Engineer: The target is the ribosomal processing cysteine protease Prp from Eubacteriales, possibly one domain of it: MINVIIRKDKNGNYSDFSVSGHAGFAQAVNSDKDLVCASVSVLVINTINALEKLTDIGMKVDSDEKKGVIECKFSDIPNESEKVLVDAMVLGISSIESEYGTRFCRLRFEEV

The starting binder is a nanobody of 112 residues: EVQLVESGGGLVQAGGSLRLSCVASGISVSTSLLAWYRQPPGNERDWVATILGRSIDYADSVKGRFTVSRDNAKNTLYLQMNSLEPEDTATYYCWDQFRSIWGQGTLVTVSS

Predicted complex (target, then binder):
């Protein structure tokens, strides 16, 4: 199961996000698990790349390949363009959660 | 044009219950990232709960007492508030993350 945690400040601004749960995805190459893992990974990586290449947001990306964790923390409040990029990622992940069920992907929101 | 209209606020005694409504237009409550926030008199706005797709998350202070639900046919988001305490006194706002739109709020007063 992939866990995606989106954290926001008291004003609803994105603060950070994390993606975890890689162990179950490496096993099933012809199953919904593999499709979910690939889909979430593309959304997350593309969003990180888009933020880095298309915006000036200060951010720190940490990954741990053995734990299957990617964390992205913003050092600035996202502007409108940066917010929209994160919104698009969140919407895409929510669509994957809805299509395959929370057994494979779970999206959660927290306050920092 | 997107609008969020809250209703259902009022005066209630401690221990009581109240259900708030947020009627949406211009968006679908079933596919939008929606949240409840509250602003106690003279204080900062606080996050209450967030819903997107199958994901529903609550602030620790309301978990177990408040429940978010949707009626897609009426395009309405609800906040069921049980076991109300004087600390729950606030103006309650509906928020659409994707459009950055606040409702006008509905006042809840919890008396001892």
């Amino acid at each position: 199961m992939i866990n995606v945690i989106i954290r926001k400040d008291k004003n609803g601004n994105y603060s950070d996000f994390s993606v975890s749960g890689h162990a179950g995805f490496a096993q099933a190459v012809n199953s919904d698990k593999d499709l979910v893992c690939a889909s979430v990974s593309v959304l997350v990586i593309n969003t990180i790349n888009a933020l880095e290449k298309l915006t000036d947001i200060g951010m720190k990306v940490d990954s741990d390949e053995k734990k299957g964790v990617i964390e992205c923390k913003f050092s600035d409040i996202p502007n409108e363009s940066e917010k929209v990029l994160v919104d698009a990622m969140v919407l895409g992940i929510s669509s994957i959660e809805s299509e395959y069920g929370t057994r494979f992907c779970r999206l959660r929101f927290e306050e920092v | 044009e997107v609008q969020l209209v809250e209703s259902g606020g009022g005066l209630v005694q401690a221990g009581g219950s109240l259900r708030l409504s947020c009627v949406a237009s211009g968006i679908s409550v079933s596919t939008s990232l929606l949240a409840w926030y509250r602003q106690p008199p003279g204080n900062e706005r606080d996050w209450v709960a967030t819903i997107l797709g199958r994901s529903i998350d609550y602030a620790d202070s309301v978990k177990g007492r408040f429940t978010v639900s949707r009626d897609n046919a009426k395009n309405t988001l609800y906040l069921q508030m049980n076991s109300l305490e004087p600390e729950d006194t606030a103006t309650y706002y509906c928020w659409d993350q994707f459009r950055s739109i606040w409702g006008q709020g509905t006042l809840v007063t919890v008396s001892s």

Where does it sit?

Analyst: Across a helix and the neighbouring strands. The target's helix presents Lys83, Asp87, Val90, Leu91 and Ser94, and its strands present Lys8 and Leu107 to Glu111. The nanobody, numbered sequentially along its chain, meets the strands mainly with CDR1 and CDR2, and the region around Lys83 with CDR3. All structures and binding effects here are predicted by computation, not measured in a laboratory. Each step is compared with the reference, the best design so far.

Engineer: What does Leu33Pro do in CDR1?

Analyst: It is predicted to diminish binding sharply. The binder's Leu33 rests against the target's Phe109, and with proline there is no reliable pose. Proline has less reach and restricts the backbone, and either could matter.

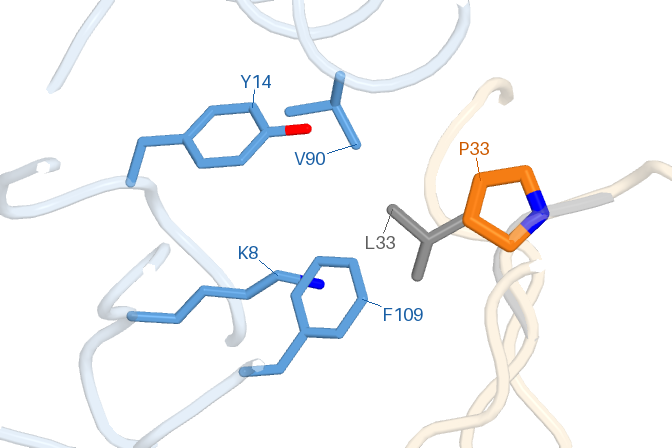
Leu33Pro laid onto the earlier pose near target Tyr14 and Phe109, with the old side chain gray, the new one orange and target residues blue. Here and below, any dashes link polar atoms that lie close in one sampled model; the description keeps to bonds found in a majority of the models.

Engineer: And Leu33Val?

Analyst: That ranks far worse, with no trustworthy complex. Valine is still hydrophobic, but it is shorter and branches next to the backbone, so it may be unable to meet the target's Phe109 as leucine does.

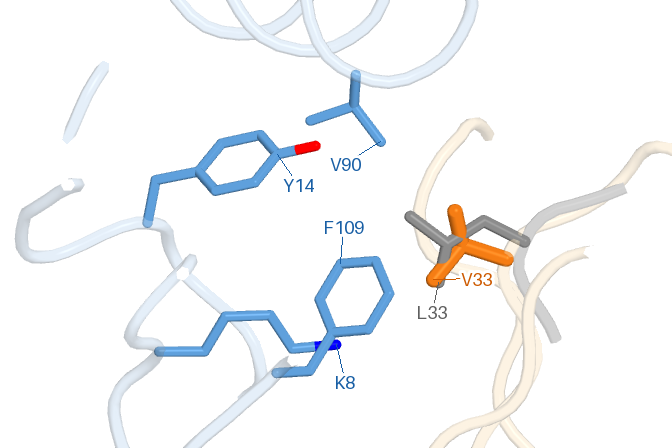
Leu33Val with target Lys8, Tyr14, Val90 and Phe109.

Engineer: How about Ser55Lys/Phe98Asn?

Analyst: Predicted binding falls steeply. In CDR2, Ser55 hydrogen-bonds to the backbone of the target's Leu107, while in CDR3, Phe98 lies against the target's Asp87 and Leu91. The variant has no dependable pose, and the two replacements' effects cannot be separated.

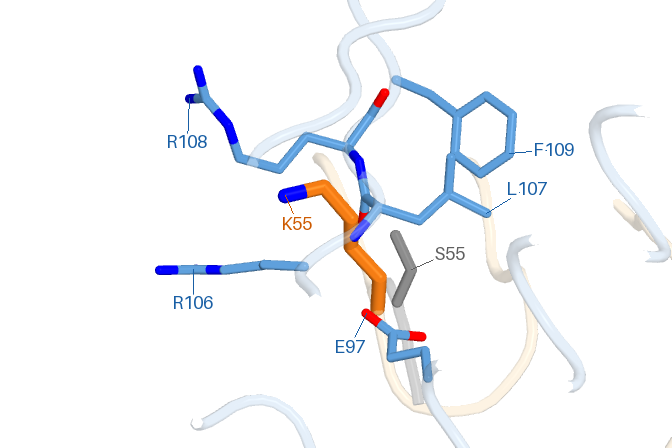
Ser55Lys laid onto the earlier pose, near target Glu97, Leu107 and Phe109.

Engineer: What about Phe98Tyr alone?

Analyst: It ranks much worse. The binder's phenylalanine touches the target's helix and makes a backbone hydrogen bond to Lys83, but with tyrosine the placement becomes uncertain. The added hydroxyl may lack room or a polar partner.

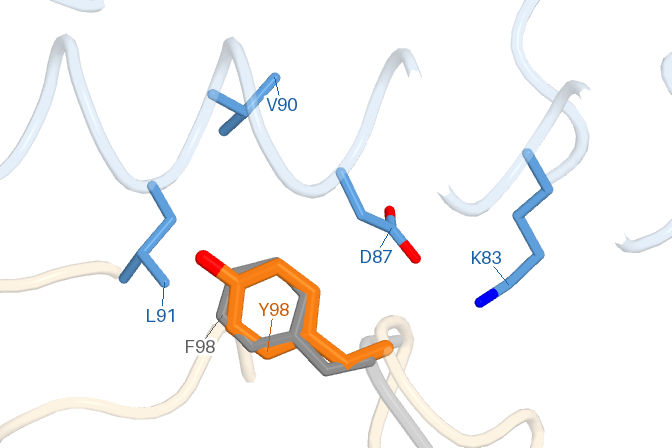
Phe98Tyr laid onto the earlier pose, with target Lys83, Asp87, Val90 and Leu91.

Engineer: What happens with Thr50Leu in CDR2?

Analyst: It is predicted to diminish binding greatly. Thr50 is another binder residue leaning on the target's Phe109, and leucine yields no convincing pose. Extra bulk may be hard to accommodate beside that ring.

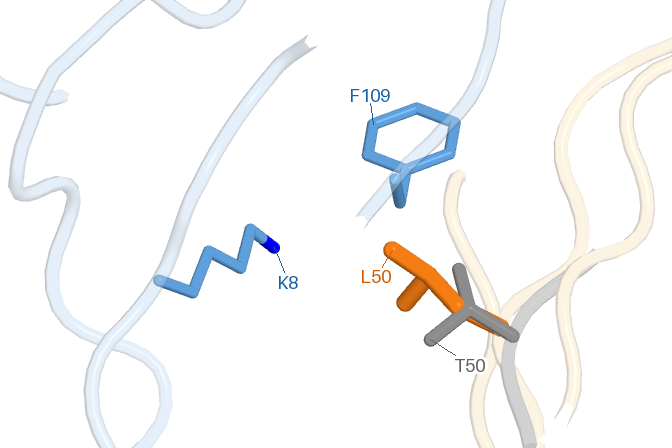
Thr50Leu with target Lys8 and Phe109.

Engineer: And Gln97Asn in CDR3?

Analyst: This ranks better and becomes the reference. Asparagine keeps glutamine's hydrogen bonds to the target's Lys8 and Asp87, plus the backbone bond to Lys83, and it hydrogen-bonds to Tyr14 where glutamine only packed. The shorter amide seems to fit this polar cluster more closely. Elsewhere, the binder's Ser55 gains a hydrogen bond to the target's Glu97, and its Leu52 loses touch with Val90.

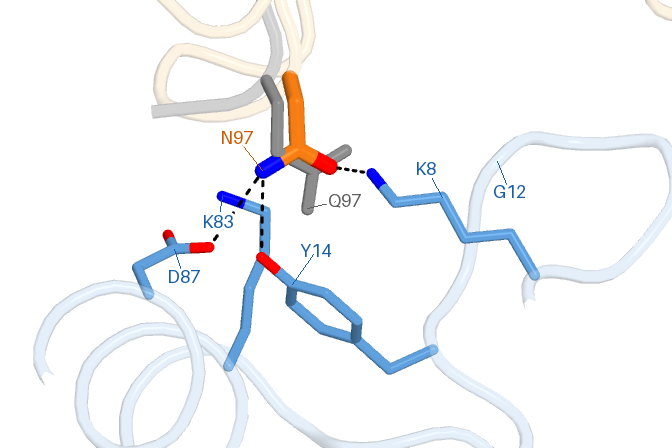
Gln97Asn with target Lys8, Tyr14, Lys83 and Asp87.

Engineer: What does Arg54Thr/Asp57Ala do in CDR2?

Analyst: The pair ranks worse. Arg54 lies against the target's Ser98, whereas threonine only grazes its Glu97 and Thr102. Alanine still touches the target's Phe109, but loses Asp57's hydrogen bond to that backbone and its contact with Arg108. The binder's Tyr37 reaches Asn11, while its Ser55 and Phe98 lose their bonds to Glu97 and Lys83. Lost hydrogen bonds are a plausible cause, though neither replacement is isolated.

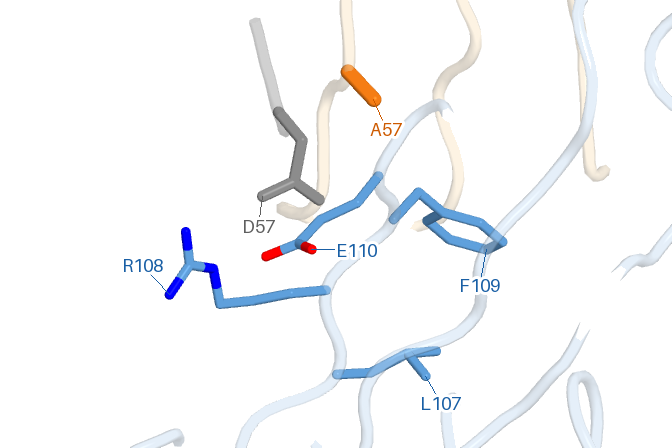
Asp57Ala beside target Leu107 to Glu110.

Engineer: How does Ser55Met fare?

Analyst: It is predicted to diminish binding. Serine hydrogen-bonds to the target's Glu97 and the Leu107 backbone, and methionine gives up both to lie against Phe109. The binder's Glu44 also meets the target's Lys10. A small hydroxyl apparently serves this strand edge better than added hydrophobic surface.

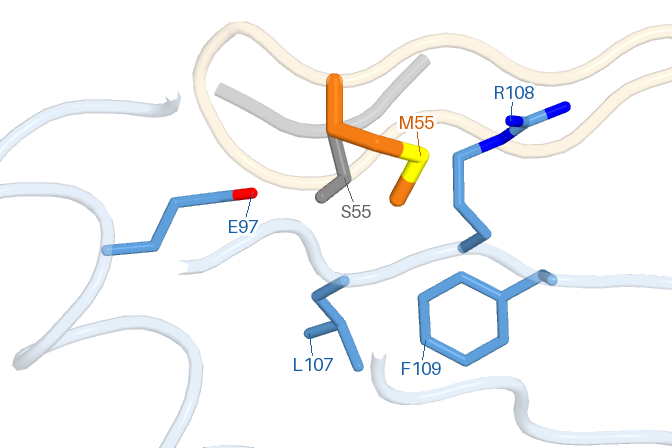
Ser55Met with target Glu97, Leu107, Arg108 and Phe109.

Engineer: And Arg54Asn/Phe98Gln?

Analyst: That ranks far worse, and no credible pose emerges. It replaces the arginine touching the target's Ser98 and the ring touching its Asp87 and Leu91. Given the tyrosine result I suspect the ring, but this step cannot establish that.

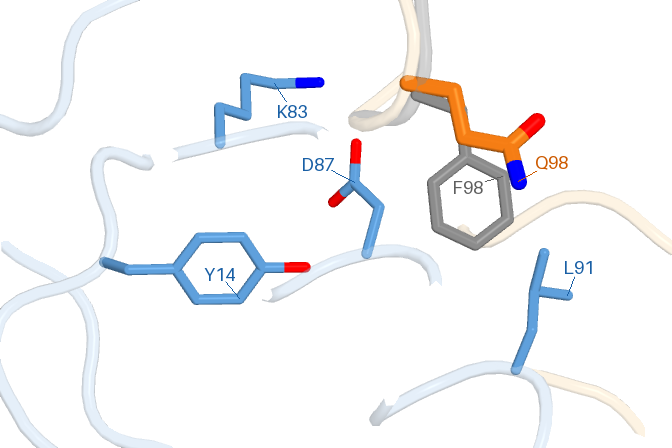
Phe98Gln laid onto the earlier pose, with target Tyr14, Lys83, Asp87 and Leu91.

Engineer: What about Asp57Ser/Asn97Asp?

Analyst: Together they are predicted to boost binding, and both enter the reference. Ser57 keeps the hydrogen bond to the target's Phe109 backbone, although the Arg108 contact goes. The binder's Asp97 trades asparagine's side-chain hydrogen bonds for salt bridges with the target's Lys8 and Lys83. Those may outweigh repulsion from the target's nearby Asp87, but the credit belongs to the pair. The binder's Leu52 also regains Val90, while Ser55 loses its bond to Glu97.

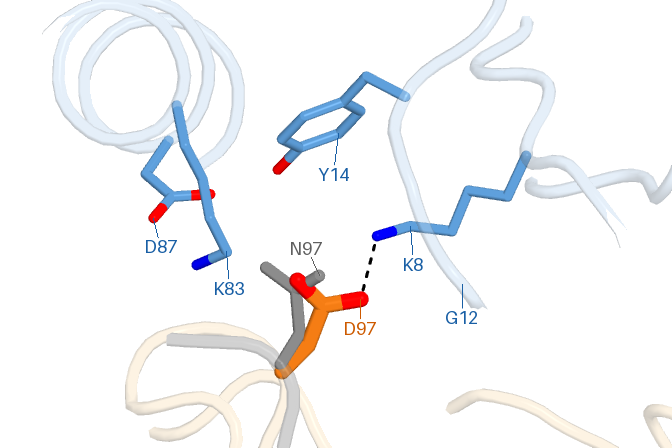
Asn97Asp with target Lys8, Tyr14, Lys83 and Asp87.

Engineer: On that design, what does Leu33Val/Thr50Ser do?

Analyst: It ranks much worse, without a reliable pose. Both replacements shrink side chains that touch the target's Phe109. Valine alone was enough for a similar result earlier, so this says little about serine.

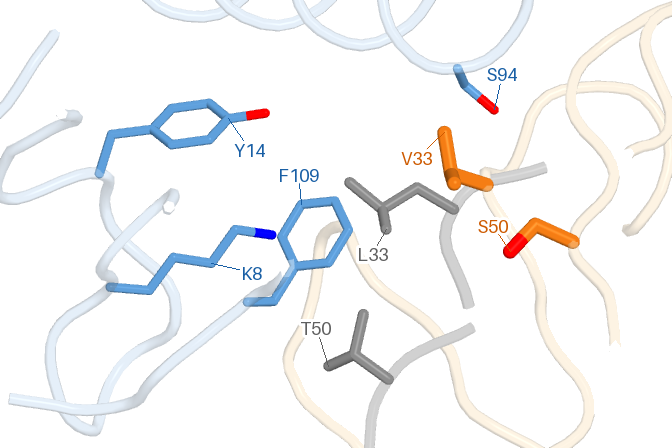
Leu33Val/Thr50Ser with target Lys8, Tyr14, Ser94 and Phe109.

Engineer: And Thr50Leu on the current reference?

Analyst: It ranks worse, though this time the complex holds a pose. Leucine touches the target's Phe109, as threonine does, and also reaches Lys8, while the binder's Leu52 loses Val90. The larger side chain may disturb its neighbours, so an added contact need not be a gain.

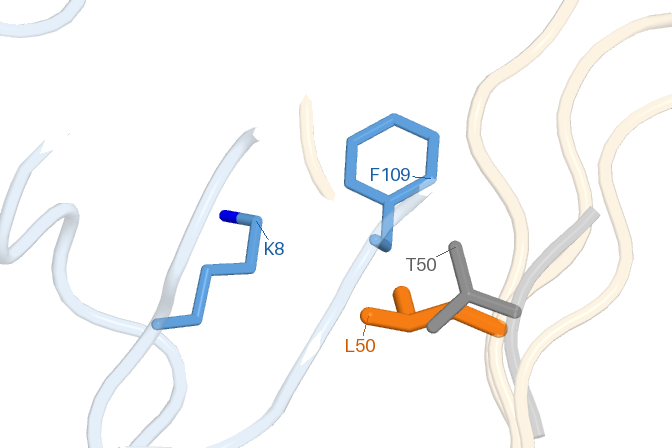
Thr50Leu beside target Lys8 and Phe109.

Engineer: How about Leu33Asp?

Analyst: A large drop in binding is predicted, and the placement is uncertain. A carboxylate replaces the hydrocarbon lying against the target's Phe109, and burying charge beside that ring is probably costly.

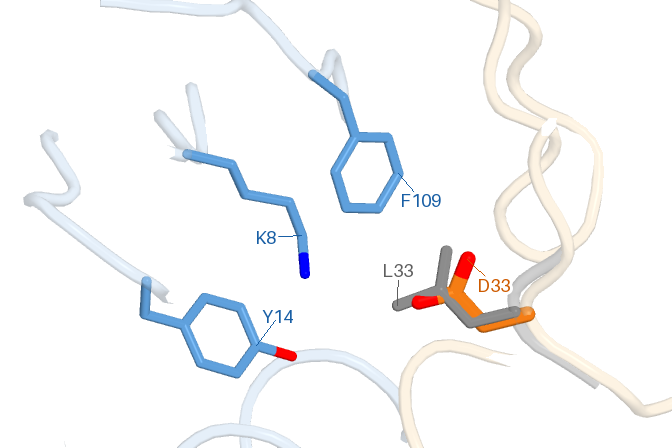
Leu33Asp laid onto the earlier pose, with target Lys8, Tyr14 and Phe109.

Engineer: What happens with Phe98Trp?

Analyst: It ranks far worse. Tryptophan still lies against the target's Asp87 and Leu91, but the backbone hydrogen bond to Lys83 disappears and the binder's Leu52 leaves Val90. The bigger ring may shift the loop, although these changes hardly account for so large a drop.

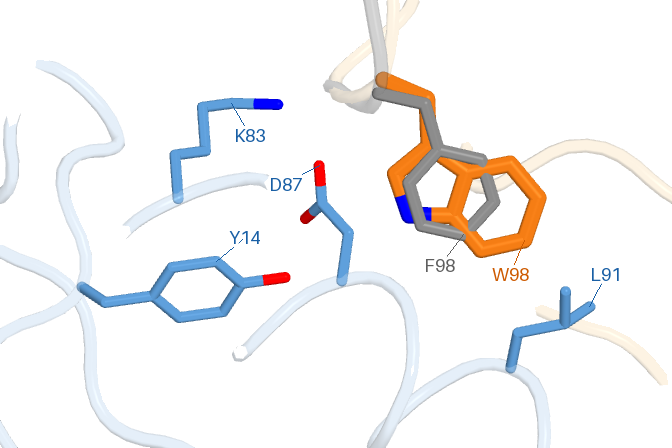
Phe98Trp with target Tyr14, Lys83, Asp87 and Leu91.

Engineer: And Ser100Arg in CDR3?

Analyst: It is predicted to boost binding and joins the reference. Serine only brushes the target's Lys83, while arginine lies against it. The added packing may help, but it also brings positive charges together, so the contacts do not fully explain the gain.

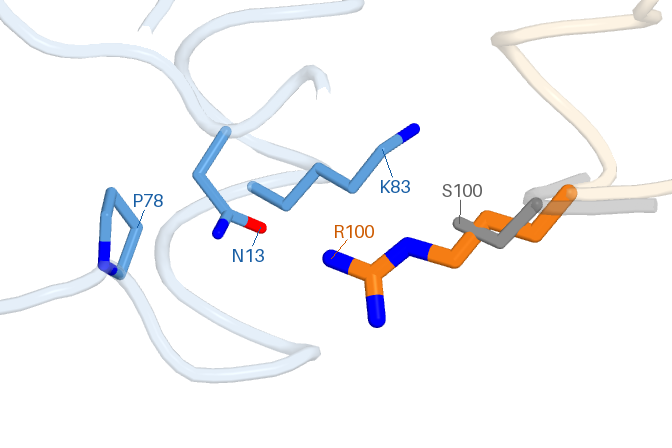
Ser100Arg with target Asn13, Pro78 and Lys83.

Engineer: What does Phe98Gly do?

Analyst: The design ranks far worse and has no dependable pose. Glycine removes the side chain covering the target's Asp87 and Leu91, and may loosen the loop. Taken with tyrosine and tryptophan, this suggests the spot needs a ring of just phenylalanine's size and character.

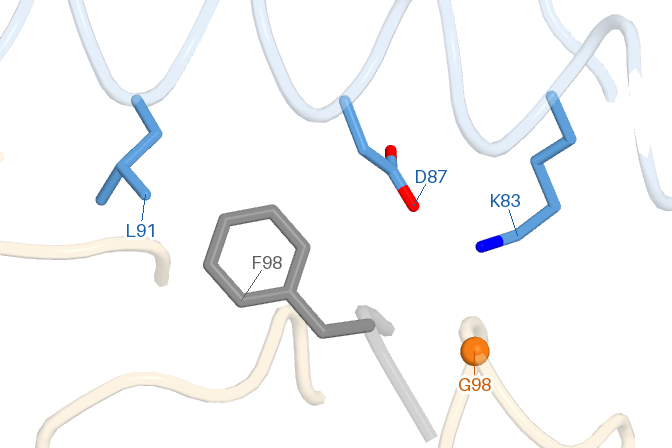
Phe98Gly with target Lys83, Asp87 and Leu91.

Engineer: How does Leu33Ile fare?

Analyst: It is predicted to diminish binding severely. Leucine's contact with the target's Phe109 gives way to an uncertain placement, although isoleucine is the same size and similarly hydrophobic. It branches next to the backbone, as valine does, so shape appears to matter as well as chemistry.

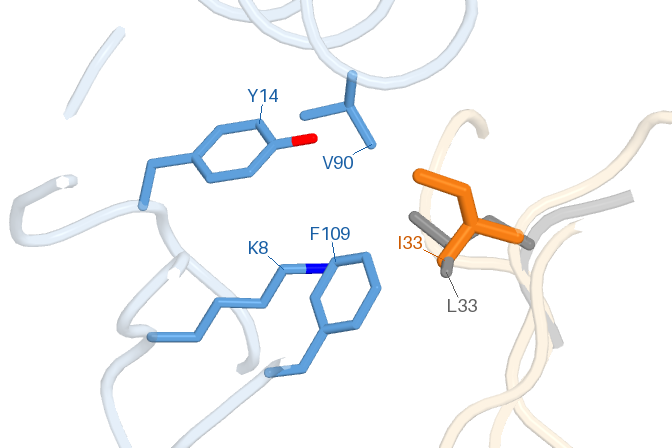
Leu33Ile with target Lys8, Tyr14, Val90 and Phe109.

Engineer: Which design is best overall?

Analyst: The one carrying Asp57Ser/Gln97Asp/Ser100Arg. It ranks far better than the start, and its interface is predicted with confidence. Its sequence is: EVQLVESGGGLVQAGGSLRLSCVASGISVSTSLLAWYRQPPGNERDWVATILGRSISYADSVKGRFTVSRDNAKNTLYLQMNSLEPEDTATYYCWDDFRRIWGQGTLVTVSS

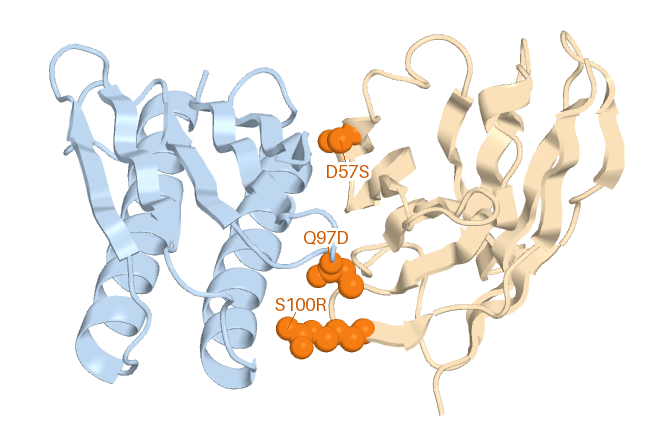
The whole final complex, with the target pale blue, the binder pale orange and side chains that differ from the start as orange spheres.

Engineer: So what does this target want from a binder?

Analyst: The predictions favor closely fitted packing around the target's Phe109 and along its helix. On the binder, that means leucine at 33 and a compact threonine at 50 against Phe109, with phenylalanine at 98 against Asp87 and Leu91. Leu52 spans the target's Val90, Ser94 and Phe109, though it is never varied.

Along the strand edge, they favor small hydrogen-bonding side chains, with Ser55 and Ser57 engaging the backbones of the target's Leu107 and Phe109. At binder position 97, a short polar side chain suits the target's lysines: asparagine ranks above glutamine, and aspartate, paired with Ser57, ranks higher still. Arginine at 100 is favored for less certain reasons. At the margins, the binder's Arg54 meets the target's Ser98, Asp46 forms a salt bridge with Lys10, and Trp47 rests on Glu110 and Glu111, though none is tested alone.

The predictions argue against extra bulk at 50 or 55, and against every replacement tried at 33 or 98, even those as conservative as isoleucine for leucine or tyrosine for phenylalanine.